# Shaping a nanobody against a DUF4286 protein

The target is a DUF4286 domain-containing protein from Elizabethkingia, and the sequence used may be a single domain of it. Its site spans a helical stretch, a nearby strand and the loop between them. All structures and binding effects described here are predicted by computation rather than measured.

Target sequence: MSVLSVTFHVESKVQPQWYDFLEKEFPGLIENLYDLEKYIFSEVSSSYIDEGKNYNLLMIFGDHEIRAGFLLNEMQNLSEIIHGKFSQEEVMIFITELNPITKKL

Starting nanobody: QVQLVESGGGLVQAGGSLRLSCAASESTLIIWYMGWFRQAPGPEREFVATIKLIDDSTYYRNSVKGRFTISRDNAKNTVYLQMNNMKPEDTAVYYCAALVVDPERGGNVYYYWGQGTQVTVSS

The two are predicted to dock like this:
């Protein structure tokens, strides 16, 4: 099991456009990603953020090889689609690889 | 910005070998992964191999395991793909790709692609 944690930081001024994207396009994009076993997409709850909002896409893969291929292929495609609609200043993408130590699913 | 320049493509007979190179320009960005994708006539670009630059971990598409080897030269910021025992189905345009991290923007990530190099395997 391998995990990829992707955080999107979305500036306040583009929130309406981001909500529209999440409603109309994002579900179709996620369902078209190859080799993705399970995911959770969430709005991040934080009292420390003065500007914008964070959203997290937590993804589970079968192994490290599948995750590495996904990171360089499917995540690249998703990033291009997002940055075709939002500048890199308006939506920033942060990626963390997580290697489970313990798990209960 | 990171610029990627591929070289080493060409024509080879089945069972032969080629070595591809990808040189990355110097940058303030940190290269996290470098790797290779390929696109044959028809559908999508497919993952071939990648190397994680912090620890040299390598990952391969199953169909190339044991035939292809990805490696790098730390001194030159260059990644190589050694392709042995080549088959006609390996015929494609091979693209170098890099996933980079901008430490000055909190770790924001960017993807860069080379222009591609043609590899043709004759039967």
């Amino acid at each position: 099991m391998s995990v990829l944690s992707v955080t999107f930081h979305v500036e306040s001024k583009v929130q309406p456009q981001w909500y529209d994207f999440l409603e109309k396009e994002f579900p179709g994009l996620i369902e078209n990603l190859y080799d993705l076993e399970k995911y959770i997409f969430s709005e991040v709850s934080s009292s420390y953020i003065d500007e914008g909002k964070n959203y997290n896409l937590l993804m589970i893969f079968g192994d490290h090889e599948i995750r590495a291929g996904f990171l360089l292929n499917e995540m690249q495609n998703l990033s291009e689609i997002i940055h075709g609609k939002f500048s890199q200043e308006e939506v920033m993408i942060f990626i963390t690889e997580l290697n489970p130590i313990t798990k209960k699913l | 910005q990171v610029q990627l320049v591929e070289s080493g493509g060409g024509l080879v007979q089945a069972g032969g070998s080629l070595r591809l190179s990808c040189a990355a320009s110097e940058s303030t960005l940190i290269i996290w992964y470098m790797g290779w994708f390929r696109q044959a006539p028809g559908p999508e670009r497919e993952f071939v191999a990648t190397i994680k630059l912090i620890d040299d971990s390598t990952y391969y598409r199953n169909s190339v395991k044991g035939r292809f080897t990805i490696s790098r030269d730390n001194a030159k910021n260059t990644v190589y793909l050694q392709m042995n025992n080549m088959k006609p189905e390996d015929t494609a345009v091979y693209y170098c790709a890099a996933l980079v991290v901008d430490p000055e923007r909190g770790g924001n990530v960017y993807y860069y692609w080379g222009q591609g190099t043609q590899v043709t395997v004759s039967s």

Residues are numbered sequentially along each chain, not by an antibody scheme. At the start, the nanobody's CDR3 lies against the target strand around I93 and reaches the helix near L71, while CDR1, CDR2 and the framework add further contacts. Each step mutates the nanobody and is compared with the working design, the best found up to that point.

## 1. L99F

With L99F in CDR3, predicted affinity is far lower. The original leucine rests against target L71 and L72, whereas the variant has no reliable pose. A rigid aromatic ring may be too bulky for this space, and the starting design is kept.

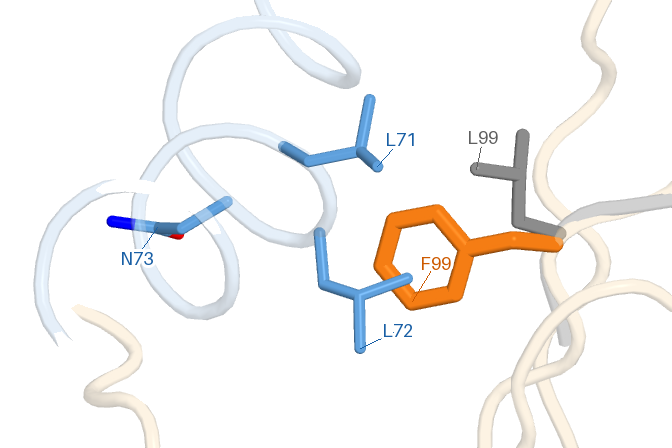
L99F overlaid on the earlier pose near target L71, L72 and N73, with the old side chain gray, the new one orange and target residues blue. Each close-up shows one of several predicted models, with close polar atoms joined by dashes; the description keeps to bonds found in a majority of the models.

## 2. L53W and N108Q

The pair L53W and N108Q scores above the starting design and becomes the working design. CDR2 position 53 makes no consistent target contact with either side chain. In CDR3, Q108 touches target M92 and F94 as the asparagine did, but lacks its hydrogen bond to the I93 backbone. These contacts do not explain the gain, and neither mutation can be credited alone.

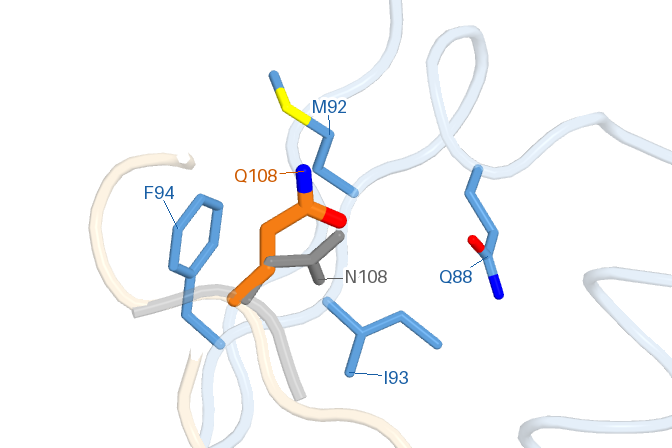
N108Q beside target Q88, M92, I93 and F94.

## 3. T50D and Y110E

Introducing T50D and Y110E gives what is expected to be a much weaker binder. T50 in CDR2 sits against target L72, and Y110 in CDR3 against target Q88; their acidic replacements only graze the surface. Other contacts with target L71, S79 and I93 disappear. Placing a carboxylate beside a leucine is plausibly costly, though either mutation could be responsible. Both are dropped.

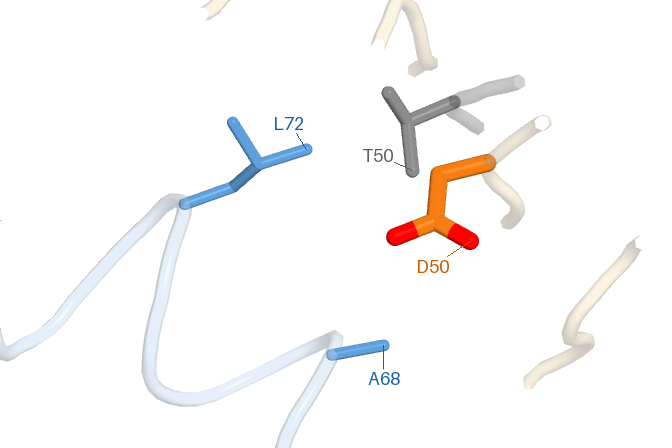
T50D beside target A68 and L72.

## 4. G106K and Y111P

G106K with Y111P scores far below the working design and is discarded. CDR3 position 106 merely brushes target F94 before and after. P111 retains contact with target Q76 and S79 but cannot supply the tyrosine's hydrogen bond to the L71 backbone, and the nanobody's V109 loses side-chain contact with target I93. Proline removes a ring's bulk and restricts the backbone, which may unsettle the loop.

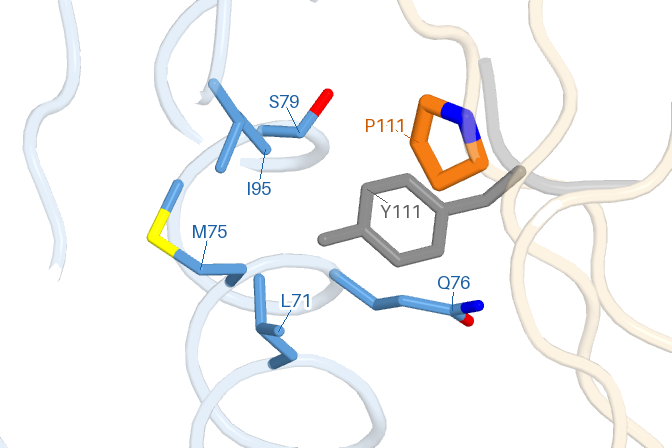
Y111P among target L71, M75, Q76, S79 and I95.

## 5. Y110L

Y110L leaves predicted affinity about the same. Leucine meets target Q88 as tyrosine did, suggesting that this contact needs no aromatic ring, although its neighbours Q108 and V109 lose packing against target F94 and I93, respectively. The working design retains Y110.

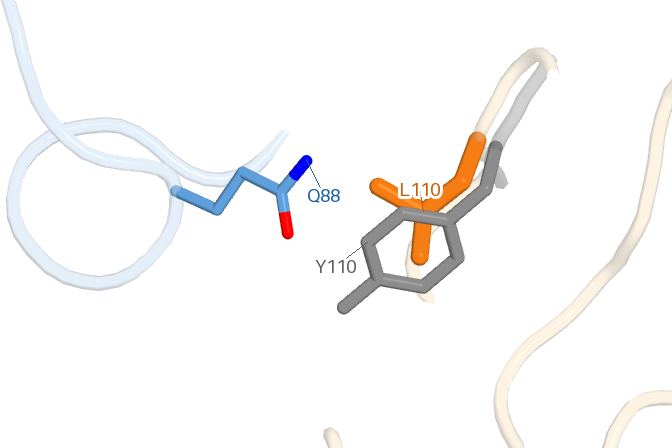
Y110L next to target Q88.

## 6. Q108A

After Q108A, predicted affinity is higher, and the alanine is carried forward. Glutamine touches target M92 and F94, while alanine touches only F94. The gain thus comes without added contact. A methyl group may be enough to meet the phenylalanine, without the cost of immobilizing a long polar side chain.

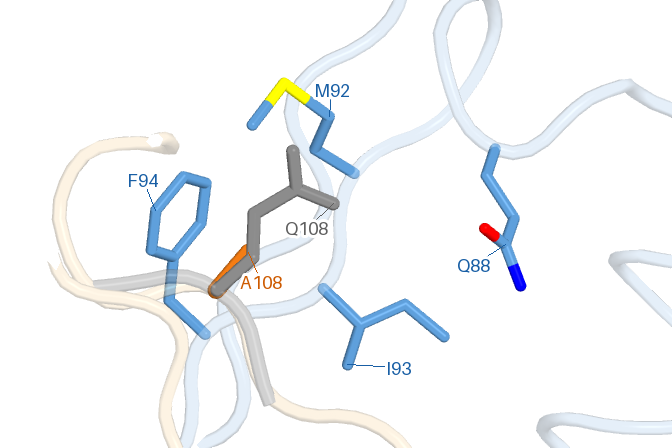
Q108A beside target Q88, M92, I93 and F94.

## 7. A108F and Y110S

Together, A108F and Y110S score well below the working design, and neither is kept. F108 reaches target M92 as well as F94, but S110 hardly meets target Q88, and W32 in CDR1 loses target L71. Crowding at 108, too little side chain at 110, or both could account for the decline.

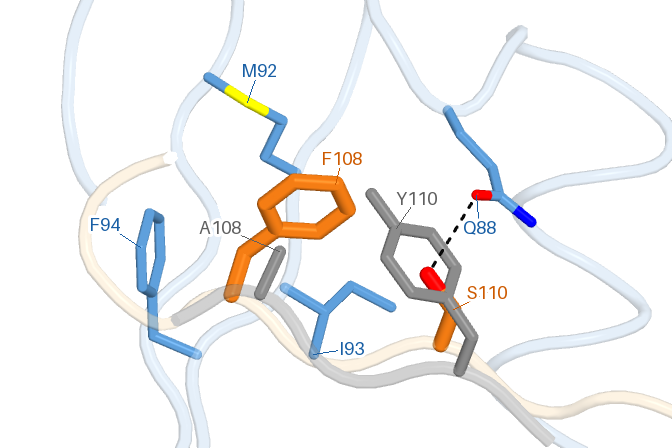
A108F and Y110S near target Q88, M92, I93 and F94.

## 8. Y33E, G106N and Y111L

The variant carrying Y33E, G106N and Y111L is expected to be a far weaker binder and is set aside. It has no dependable pose. In the working design, Y33 in CDR1 covers target L71 and L72 and hydrogen-bonds to target E97, so a glutamate here could repel its former partner. Y111L also removes a ring lying against target M75, Q76 and S79, while G106 has little contact to lose. Their separate effects are unknown.

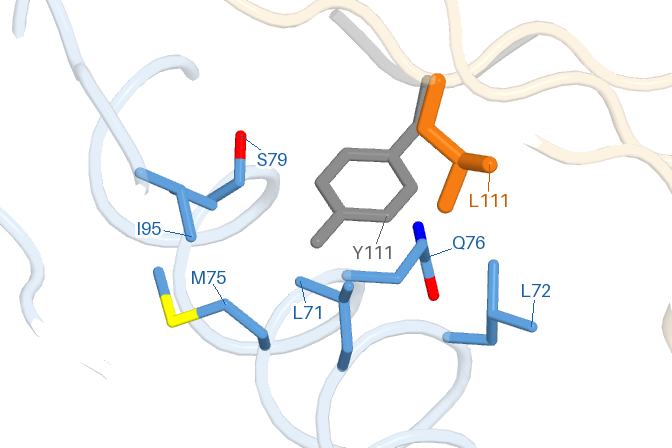
Y111L overlaid on the earlier pose among target L71, L72, M75, Q76, S79 and I95.

## 9. Y33F, Y59Q and L99M

For Y33F, Y59Q and L99M combined, predicted affinity is much lower. F33 preserves the tyrosine's packing but not its hydrogen bond to target E97. In CDR2, Q59 keeps target A68 but loses target E65, while M99 touches target L72 in addition to L71. A new hydrogen bond from framework E44 to target Y34 evidently does not compensate. The missing hydroxyl at 33 and ring at 59 are plausible causes, and the working design stands.

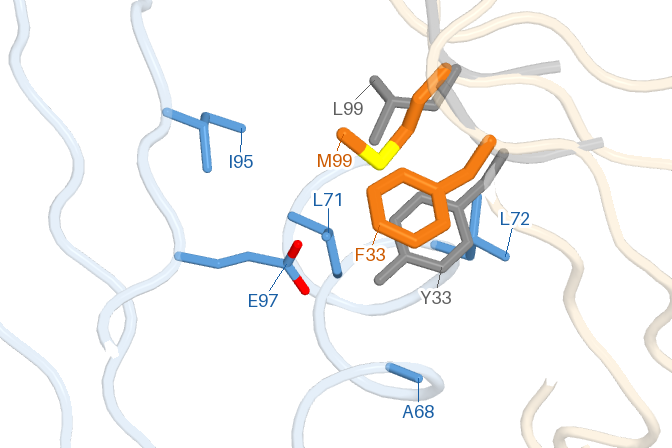
Y33F and L99M near target A68, L71, L72, I95 and E97.

## 10. L99I, Y110L and Y111F

With L99I, Y110L and Y111F, the nanobody is expected to be a stronger binder, and all three enter the working design. I99 contacts target L71 and L72, where leucine had been reaching only L71. L110 still meets target Q88. F111 gives up the hydrogen bond to the target's L71 backbone, keeps M75, Q76 and S79, and adds I95.

The framework contacts also shift: F37 moves from target L72 to Q76, and R45 forms hydrogen bonds with target N73. Meanwhile, Y33 loses target L72 and V109 loses packing against target I93. Y110L was neutral in an earlier background, which hints that the gain involves a better nonpolar fit at 99 or 111, but neither is tested alone.

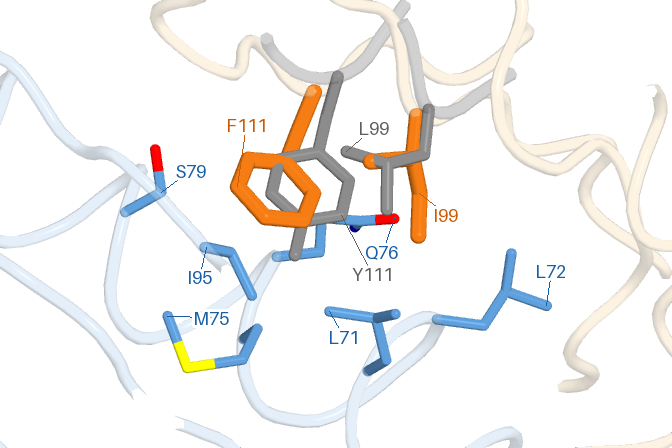
Y111F and L99I among target L71, L72, M75, Q76, S79 and I95.

## 11. G107D and F111V

G107D plus F111V scores far below the working design and is not retained. No convincing pose emerges. Valine is probably too short to span target M75, Q76, S79 and I95 as F111 does. G107 only skims target F94, but replacing it could also restrict the shape of CDR3.

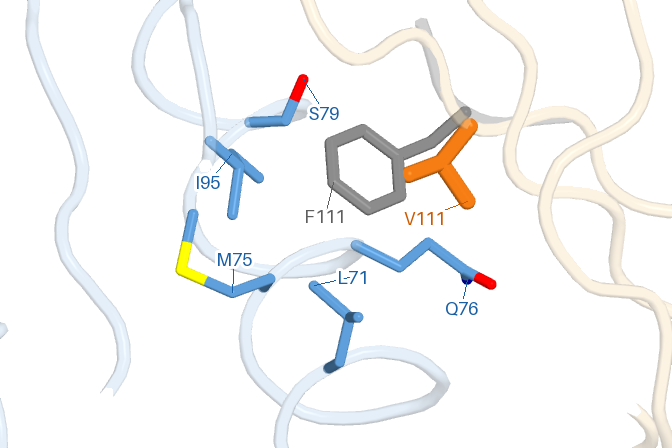
F111V overlaid on the earlier pose among target L71, M75, Q76, S79 and I95.

## 12. T50I, V109I and F111I

Substituting T50I, V109I and F111I makes predicted affinity much lower, so the working design is unchanged. The variant's placement is uncertain. The mutations enlarge T50, which touches target A68 and L72, and V109, which touches target I95, while removing the ring at 111. All the new side chains are nonpolar, so a mismatch of shape is a reasonable inference.

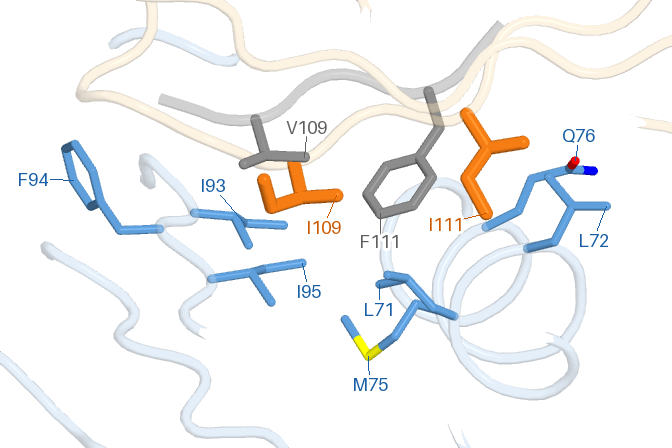
F111I and V109I overlaid on the earlier pose near target L71, L72, M75, Q76, I93, F94 and I95.

## 13. V109L

V109L alone yields a nanobody expected to bind far more weakly, and valine stays. Leucine preserves both the backbone hydrogen bond to target I93 and the contact with target I95. Elsewhere, Y33 and A108 gain contacts, but R45 loses its hydrogen bonds to target N73 and T50 loses target A68. The larger side chain may shift how the whole nanobody sits.

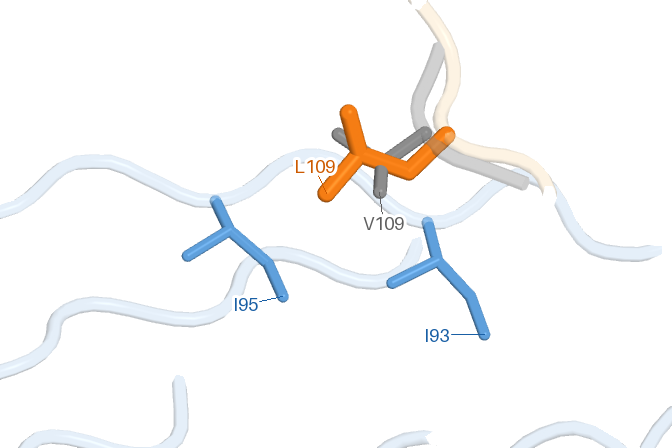
V109L beside target I93 and I95.

## 14. Y59R and A108G

With Y59R and A108G, the design scores well below the working design, which is kept. No pose is well supported. Y59 lies along target H64, E65 and A68, a surface that may suit a flat ring better than a flexible cation, despite the glutamate. Glycine at 108 removes the methyl group facing target F94 and may loosen CDR3.

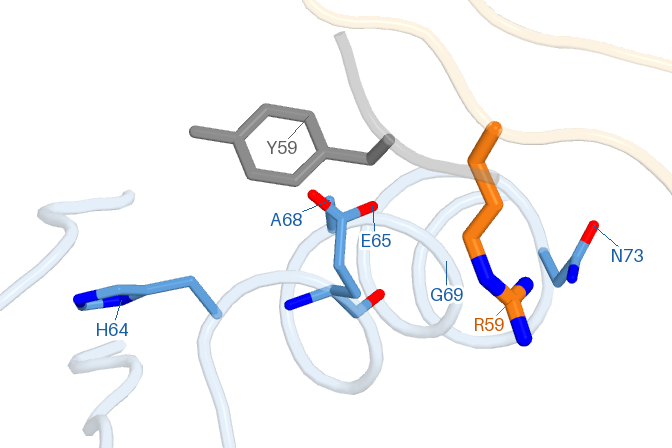
Y59R near target H64, E65, A68, G69 and N73.

## 15. G106A

Under G106A, predicted affinity is essentially unchanged. Both residues make only glancing contact with target F94, so the added methyl seems tolerated but offers little. The working design keeps glycine.

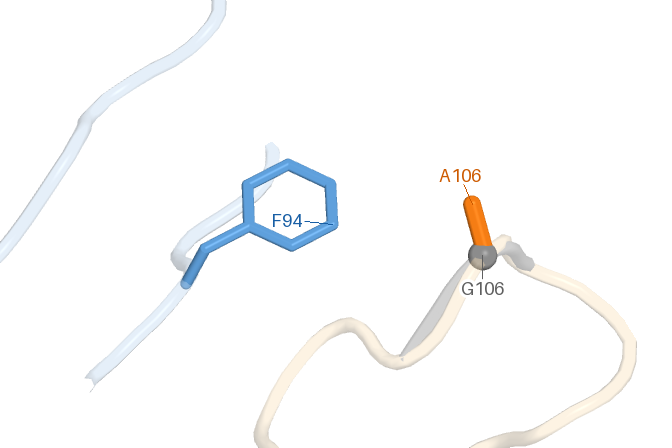
G106A next to target F94.

## 16. T50A, Y59L and G106D

The combination of T50A, Y59L and G106D is expected to be a much weaker binder and is not adopted. A50 keeps target L72 but loses A68, L59 no longer reaches target H64, and D106 remains at the fringe of target F94. Framework F37 shifts from target Q76 to L72 and N73, and R45 loses its hydrogen bonds. Reduced coverage of the helix may explain the drop, though the added charge could contribute.

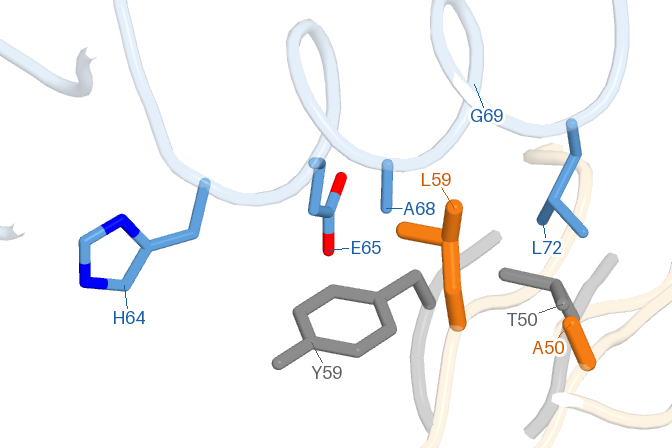
Y59L and T50A near target H64, E65, A68, G69 and L72.

## What the predictions favor

The best design is the one from step 10, which differs from the start by L53W, L99I, N108A, Y110L and Y111F. Its predicted affinity is far higher than the starting nanobody's, and its interface is modelled with confidence.

Final nanobody: QVQLVESGGGLVQAGGSLRLSCAASESTLIIWYMGWFRQAPGPEREFVATIKWIDDSTYYRNSVKGRFTISRDNAKNTVYLQMNNMKPEDTAVYYCAAIVVDPERGGAVLFYWGQGTQVTVSS

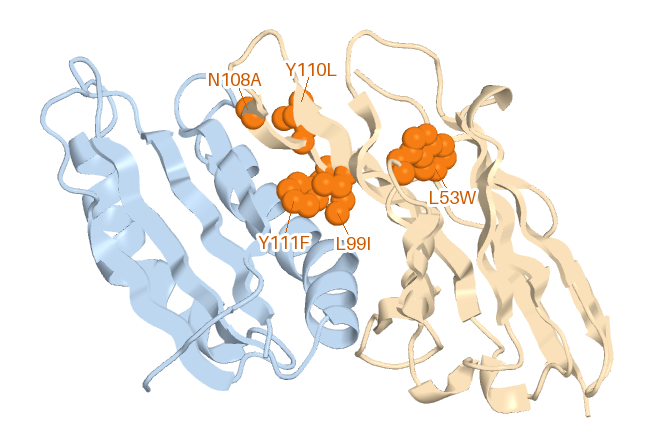
The final complex, with the target pale blue, the nanobody pale orange and side chains that differ from the start as orange spheres.

The predictions favor closely fitted nonpolar side chains across the target's helix and strand. On the nanobody, this means isoleucine or leucine at 99 against target L71 and L72, and an aromatic ring at 111, which as phenylalanine links the helix to target I95. Along the strand, valine suits 109, whose backbone bonds to target I93, and alanine suits 108, facing target F94. Leucine or tyrosine serves at 110 against target Q88.

Around this core, the favored design keeps Y33 and K52 paired with target E97, T50 and Y59 along the helix, K65 paired with target E65, and R45 bonded to target N73. The clearest changes to avoid are phenylalanine at 99 and leucine at 109, each costly on its own. Removing the ring at 59 or 111, replacing Y33 or T50, and introducing acidic residues at the interface also accompany much lower predicted affinity, although these changes appear only in combinations.